The target was putative aminotransferase A from Bacillota: MTSDLSVYETNMNLLYDKLTALGFEVERPGGTFYIFPKALEEDANAFCMKAREFDLLLVPSDSFGVKGYVRLAYCIDTEKVKRSLPALEKLAAAYRK

The starting binder was a nanobody (VHH), numbered sequentially along its chain: QVQLQESGGGLVQAGGSLRLSCAASGSVSSFNSTGWYRQAPGKQRELVAAISRGGTLYYANSVKGRFTISRDNAANTVYLQMNSLKPEDTAVYYCNVAAPLSRGGVEYYWGQGTQVTVSS

Every structure and every effect on binding described here came from computation rather than experiment.

## Design 1: positions 33, 52 and 96

With p.Ser33Asp, p.Ser52Asp and p.Asn96Arg, predicted affinity fell sharply, and no reliable pose emerged. In the starting nanobody, CDR1 Ser33 hydrogen-bonded to the backbone of target Ala21, CDR2 Ser52 grazed target Thr20, and CDR3 Asn96 hydrogen-bonded to target Arg96. Placing arginine against arginine may have caused repulsion, although either new aspartate could also have contributed. The starting nanobody remained the current lead.

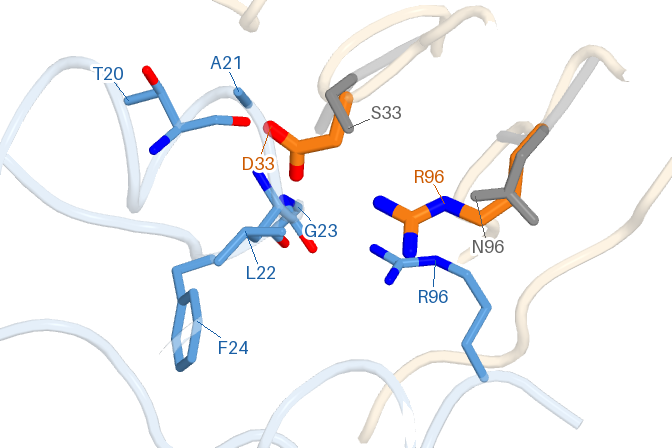
Mutations p.Ser33Asp and p.Asn96Arg near target Ala21 and Arg96, laid onto the earlier pose, with old side chains gray, new ones orange and target residues blue. The close-ups each come from a single predicted structure, whose polar contacts are dashed; only those that persist from model to model count as bonds in the text.

## Design 2: positions 58, 103 and 106

The combination of p.Tyr58Trp, p.Arg103Trp and p.Val106Ile was predicted to bind far worse. In CDR2, Trp58 lacked the tyrosine's hydrogen bond to target Lys18. In CDR3, Trp103 lay against target Glu41 and Glu42 without arginine's complementary charge, and Ile106 lost the backbone hydrogen bond to target Leu40. Framework Tyr37 also let go of target Arg96. The extra bulk apparently did not compensate for these polar interactions.

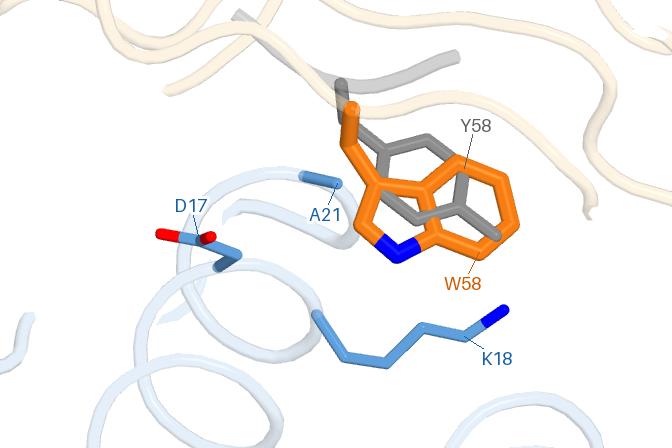
Mutation p.Tyr58Trp beside target Asp17, Lys18 and Ala21.

## Design 3: position 58

On its own, p.Tyr58Lys weakened predicted binding. The tyrosine had rested on target Lys18 and Ala21, whereas the nanobody now adopted a different pose, with Lys58 forming a salt bridge to target Glu41 and touching Ala46, Met49 and Lys50. A positive charge beside target Lys18 plausibly disfavored the original arrangement.

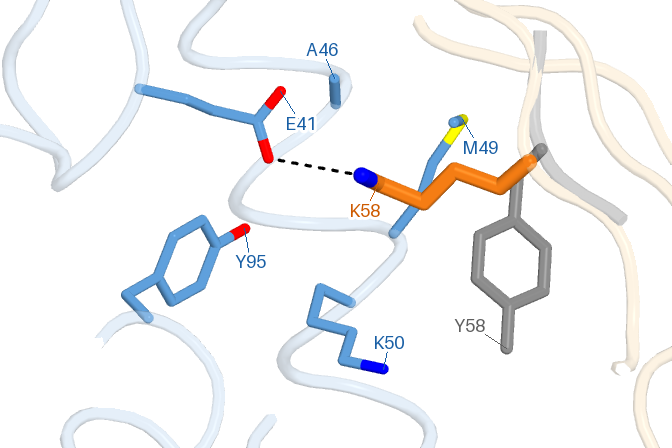
Mutation p.Tyr58Lys with target Glu41, Ala46, Met49 and Lys50, the old binder laid onto the new pose.

## Design 4: positions 52, 96 and 98

Predicted affinity fell with p.Ser52Ile, p.Asn96Ser and p.Ala98Val. Ile52 gained packing against target Thr20 and Ala21, and CDR3 Val98 touched target Gly23 as alanine had. However, the shorter Ser96 no longer held target Arg96, and the nanobody's Tyr37 lost its hydrogen bond to that same arginine. Loosening this polar cluster may have outweighed the new packing.

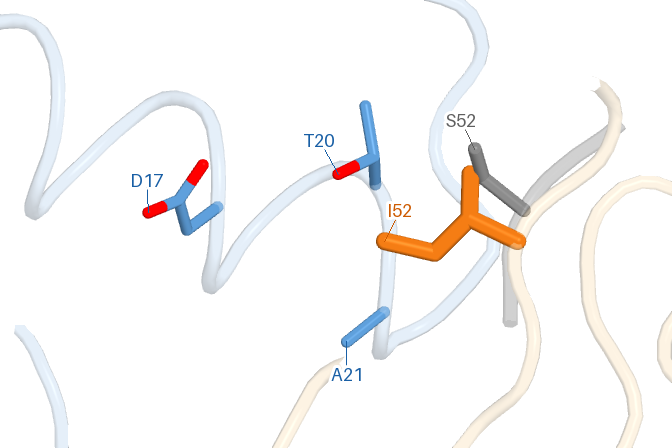
Mutation p.Ser52Ile near target Asp17, Thr20 and Ala21.

## Design 5: positions 33, 104 and 108

Together, p.Ser33Thr, p.Gly104Ala and p.Tyr108Val had a strongly negative predicted effect, leaving no dependable pose. CDR3 Tyr108 had lain against target Tyr95 and Arg96 and hydrogen-bonded to the backbone of Leu22, a span that valine probably could not cover. Gly104 had only skimmed target Glu41 and Glu42, and Ser33 had bonded to target Ala21. The three effects could not be separated.

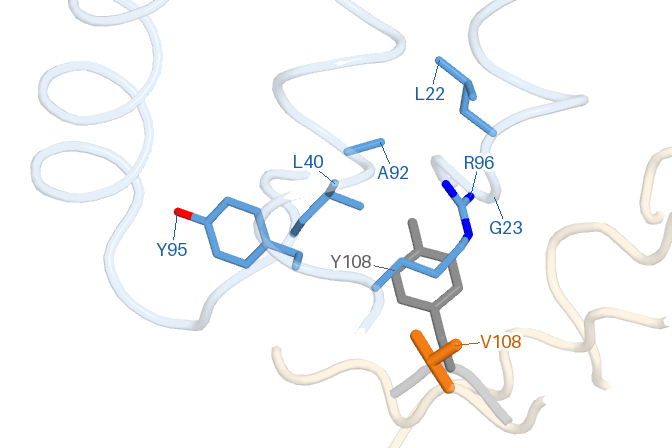
Mutation p.Tyr108Val near target Leu22, Tyr95 and Arg96, laid onto the earlier pose.

## Design 6: positions 57 and 108

Predicted affinity rose with p.Leu57Ile and p.Tyr108Phe. Position 57, in CDR2, made no lasting target contact with either side chain. Phe108 gave up the hydrogen bond to target Leu22 but stayed against Tyr95 and Arg96 and added Leu40. A nonpolar ring may have suited this largely hydrophobic patch, though neither mutation was tested alone. Both were carried forward as the current lead.

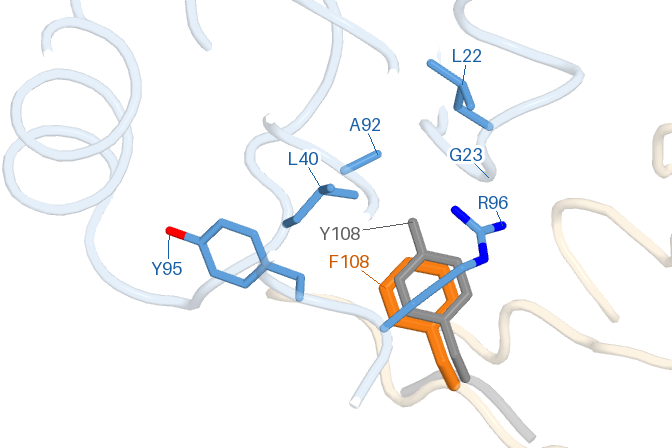
Mutation p.Tyr108Phe among target Leu22, Leu40, Tyr95 and Arg96.

## Design 7: position 58

Introducing p.Tyr58Gln left predicted binding essentially unchanged. Glutamine lost the hydrogen bond to target Lys18 but packed against Asp17, Lys18 and Ala21, while the nanobody's Ser52 and Thr56 settled against target Thr20 and Asp17, respectively. Neither the ring nor its hydrogen bond seemed essential, and the current lead kept its tyrosine.

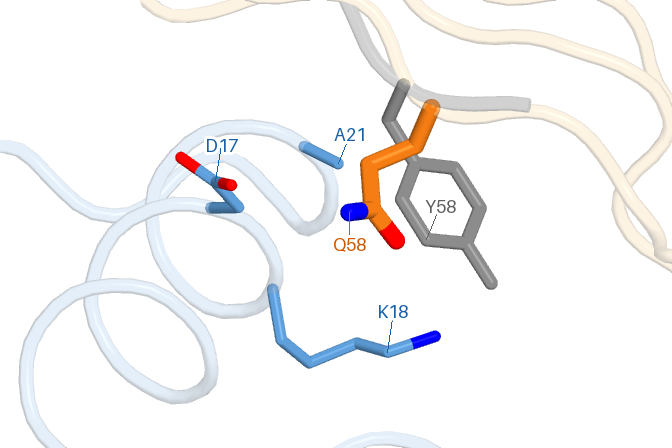
Mutation p.Tyr58Gln beside target Asp17, Lys18 and Ala21.

## Design 8: position 56

The single mutation p.Thr56Asn was predicted to improve binding. In the current lead, CDR2 Thr56 only brushed target Tyr16, Asp17 and Thr20. Asparagine packed against Tyr16 and hydrogen-bonded to both Asp17 and Thr20. Its amide reaches farther than threonine's hydroxyl and can both donate and accept hydrogen bonds, which likely suited this polar helix face. Asn56 joined the current lead.

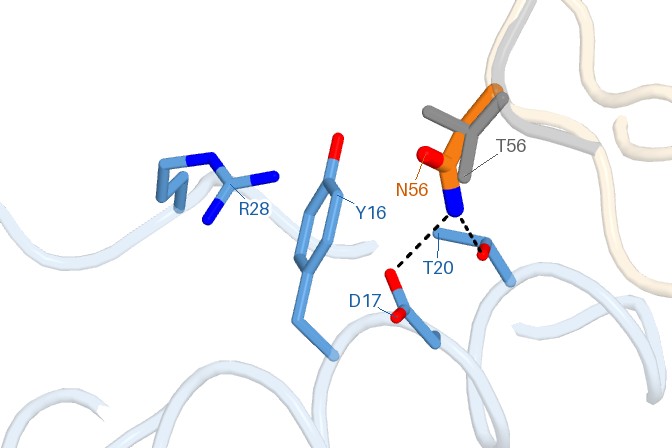
Mutation p.Thr56Asn facing target Tyr16, Asp17 and Thr20.

## Design 9: positions 106 and 108

Pairing p.Val106Ser with p.Phe108Tyr made predicted binding much weaker. Val106 had packed against target Leu40 and shared a backbone hydrogen bond with it; serine lost both and bonded to the backbone of target Gly23 instead. Tyr108 regained its bond to target Leu22 but also left Leu40. Losing both hydrophobic partners of that leucine was a plausible cause, alongside a lost hydrogen bond from CDR1 Asn32 to target Gly23.

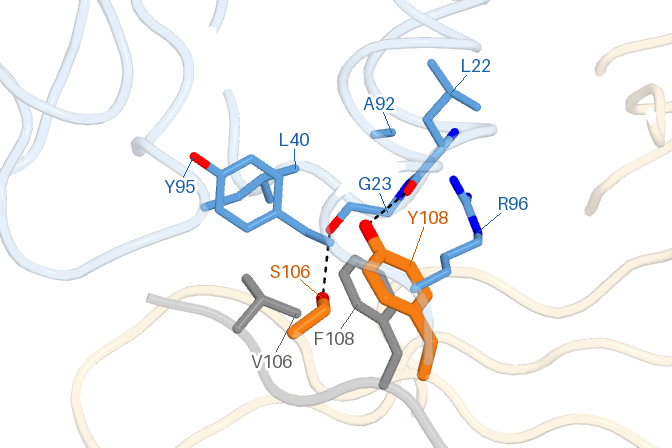
Mutations p.Phe108Tyr and p.Val106Ser near target Leu22, Gly23 and Leu40.

## Design 10: position 33

With p.Ser33Tyr alone, predicted affinity dropped steeply, and the nanobody could not be placed with confidence. In the current lead, Ser33 lightly touched the target from Thr20 to Gly23, where a helix ends in a loop. Such sparse contact did not necessarily mean spare room, and the aromatic ring was probably too large.

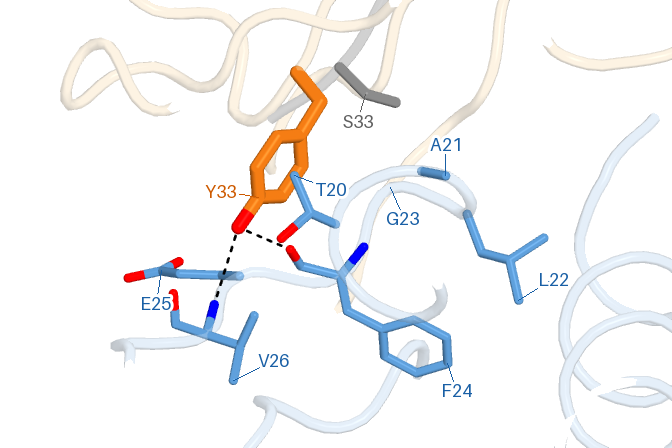
Mutation p.Ser33Tyr beside the target stretch from Thr20 to Val26.

## Design 11: position 105

The mutation p.Gly105Glu was predicted to impair binding severely. CDR3 Gly105 had skirted the target loop from Ala39 to Glu42, and the replacement put a negative charge close to Glu42. Repulsion likely added to the cost of giving up glycine's small size and flexibility. A new salt bridge between CDR2 Arg53 and target Glu25 did not offset the loss.

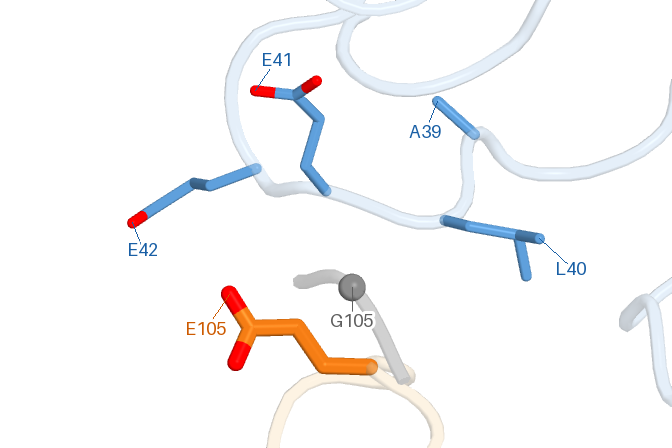
Mutation p.Gly105Glu next to target Leu40, Glu41 and Glu42.

## Design 12: positions 33 and 50

The design carrying p.Ser33Gln and p.Ala50Trp was predicted to bind far worse and yielded no trustworthy pose. CDR2 Ala50 had packed directly against target Ala21, and Ser33 sat near the same residue. Two small side chains had allowed a close approach to the helix, which either enlargement could have blocked.

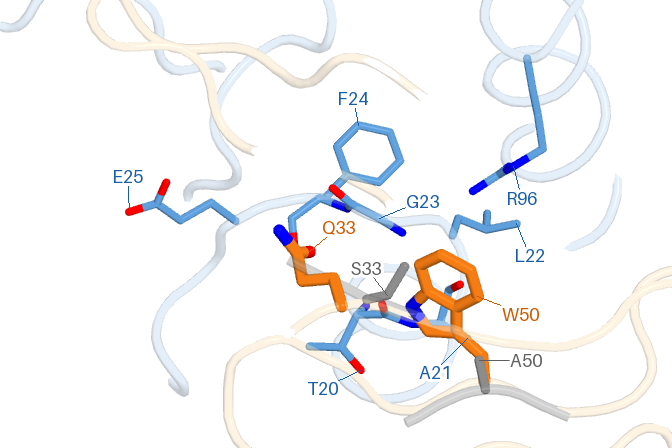
Mutations p.Ser33Gln and p.Ala50Trp near target Thr20, Ala21 and Gly23, laid onto the earlier pose.

## Design 13: positions 32 and 105

Predicted binding was much weaker with p.Asn32Thr and p.Gly105Val. Thr32 still touched target Gly23 but lost asparagine's hydrogen bond to its backbone and the packing against Glu25. Val105 pressed against target Glu41 and Glu42, while neighboring Val106 lost its hold on target Leu40 entirely. A branched side chain at 105 may have displaced CDR3, though both mutations could have mattered.

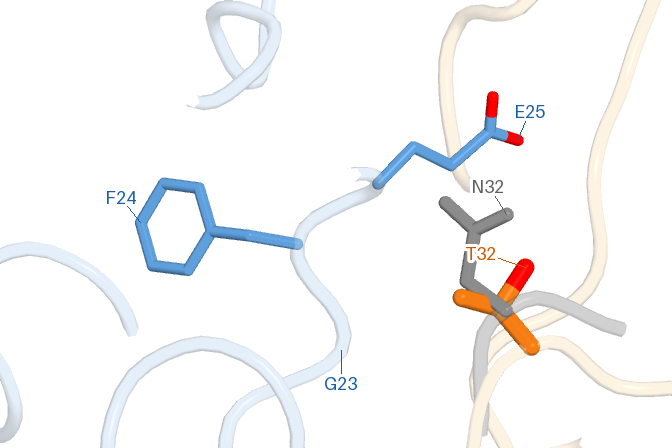
Mutation p.Asn32Thr beside target Gly23, Phe24 and Glu25.

## Design 14: positions 33, 52 and 58

The predicted effect of p.Ser33Thr, p.Ser52His and p.Tyr58Phe was positive. Both serines had made only glancing contact. Thr33 now hydrogen-bonded to the backbone of target Thr20 and packed against Ala21 and Gly23, while His52 rested on target Thr20 and bonded to the backbone of Phe24. Phe58 left target Lys18 but stayed on Ala21.

The new backbone bonds probably helped, although no mutation was isolated. Threonine evidently could fit at 33, despite its presence in design 5. All three mutations entered the current lead.

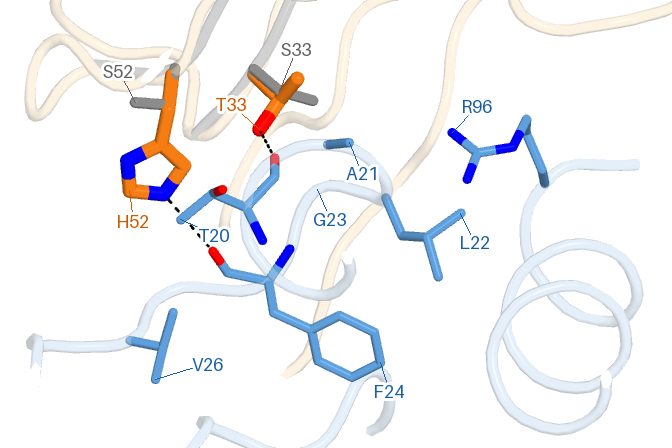
Mutations p.Ser33Thr and p.Ser52His near target Thr20, Ala21, Gly23 and Phe24.

## Design 15: position 106

Predicted affinity fell with p.Val106Thr. Threonine resembles valine in shape, and it kept both the packing and the backbone hydrogen bond with target Leu40. The nanobody's Asn32 traded packing on target Gly23 and Phe24 for a bond to the Phe24 backbone. These contacts did not clearly explain the decline, but a hydroxyl may have been a poorer neighbor for leucine than a methyl group.

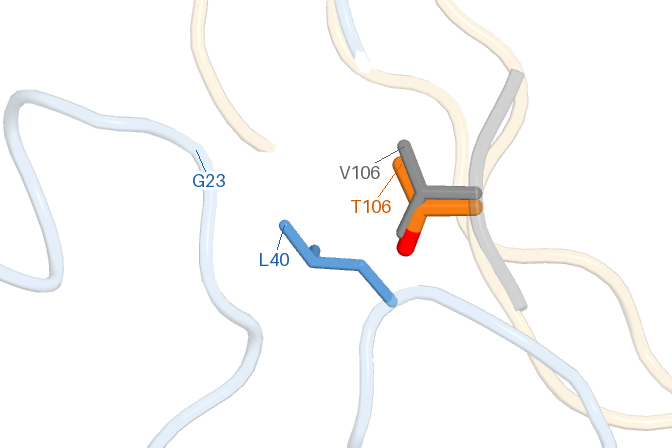
Mutation p.Val106Thr near target Gly23 and Leu40.

## Design 16: position 105

With p.Gly105Pro, the nanobody was predicted to bind worse. Proline added packing against target Leu40 and Glu41, and the backbone of neighboring Gly104 bonded to target Lys38. Elsewhere, His52 lost its hydrogen bond to target Phe24, and Asn32 rearranged as in design 15. Proline's rigid backbone may have shifted the fit, consistent with a preference for glycine here.

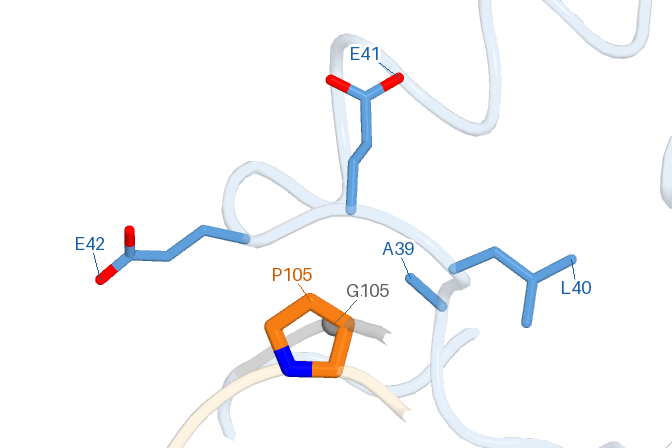
Mutation p.Gly105Pro beside target Ala39, Leu40 and Glu41.

## Design 17: positions 52, 56 and 58

Restoring three starting residues through p.His52Ser, p.Asn56Thr and p.Phe58Tyr greatly weakened predicted binding. Ser52 lost the hydrogen bond to target Phe24, and Thr56 lost those to target Asp17 and Thr20. Tyr58 recovered its bond to target Lys18, apparently a poor exchange. Thr33 was still present, so it could not sustain the predicted gains without the CDR2 residues.

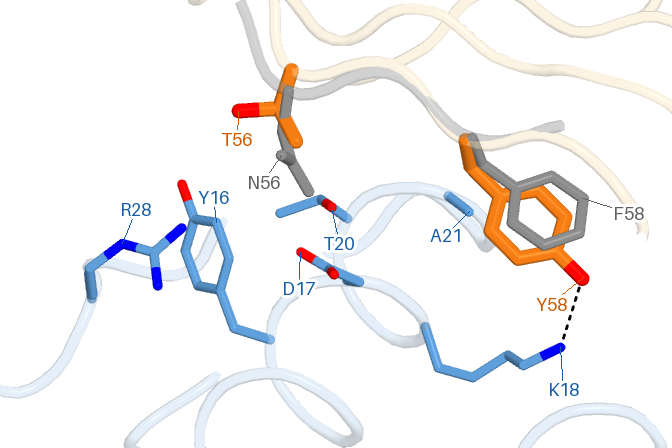
Mutations p.Asn56Thr and p.Phe58Tyr along target Tyr16, Asp17, Lys18, Thr20 and Ala21.

## The resulting nanobody

Design 14 was the best overall, with a confidently modelled interface and far stronger predicted binding than the start. It carried p.Ser33Thr, p.Ser52His, p.Thr56Asn, p.Leu57Ile, p.Tyr58Phe and p.Tyr108Phe.

Its sequence was: QVQLQESGGGLVQAGGSLRLSCAASGSVSSFNTTGWYRQAPGKQRELVAAIHRGGNIFYANSVKGRFTISRDNAANTVYLQMNSLKPEDTAVYYCNVAAPLSRGGVEFYWGQGTQVTVSS

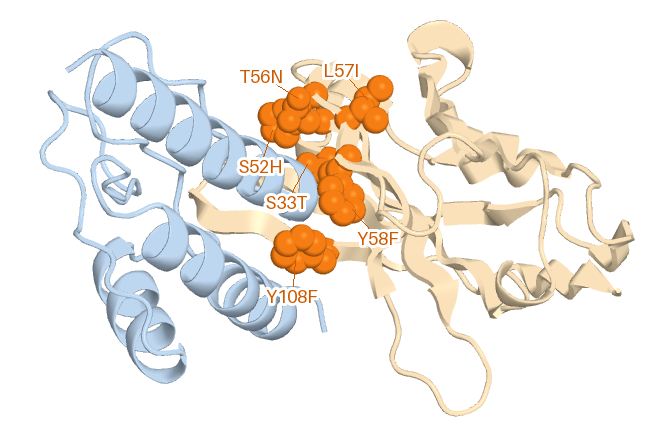
The whole final complex, with the target pale blue, the binder pale orange and side chains that differ from the start as orange spheres.

## What the predictions favored

Along the target's helix and loop from Tyr16 to Glu25, the predictions favored well-placed hydrogen-bonding side chains. Nanobody Asn56, the only improvement isolated by a single mutation, engaged target Asp17 and Thr20. Asn32, Thr33 and His52 bonded to exposed target backbone, and Arg53 paired with target Glu25. Small residues at nanobody positions 33 and 50 appeared to leave room for target Ala21, while position 58 accepted phenylalanine, tyrosine or glutamine.

Around target Leu40, Tyr95 and Arg96, the predictions favored nonpolar Val106 and aromatic Phe108, with the nanobody's Tyr37, Asn96 and Trp110 holding the arginine. Flexible Gly105 and positively charged Arg103 suited the neighboring acidic loop.

The changes to avoid were bulk at nanobody position 33, lysine at 58, a polar side chain at 106 and replacement of Gly105, especially by a negative charge. Combinations that enlarged Ala50, replaced Asn96 or removed the ring at 108 also lowered predicted affinity, though those mutations were never tested alone.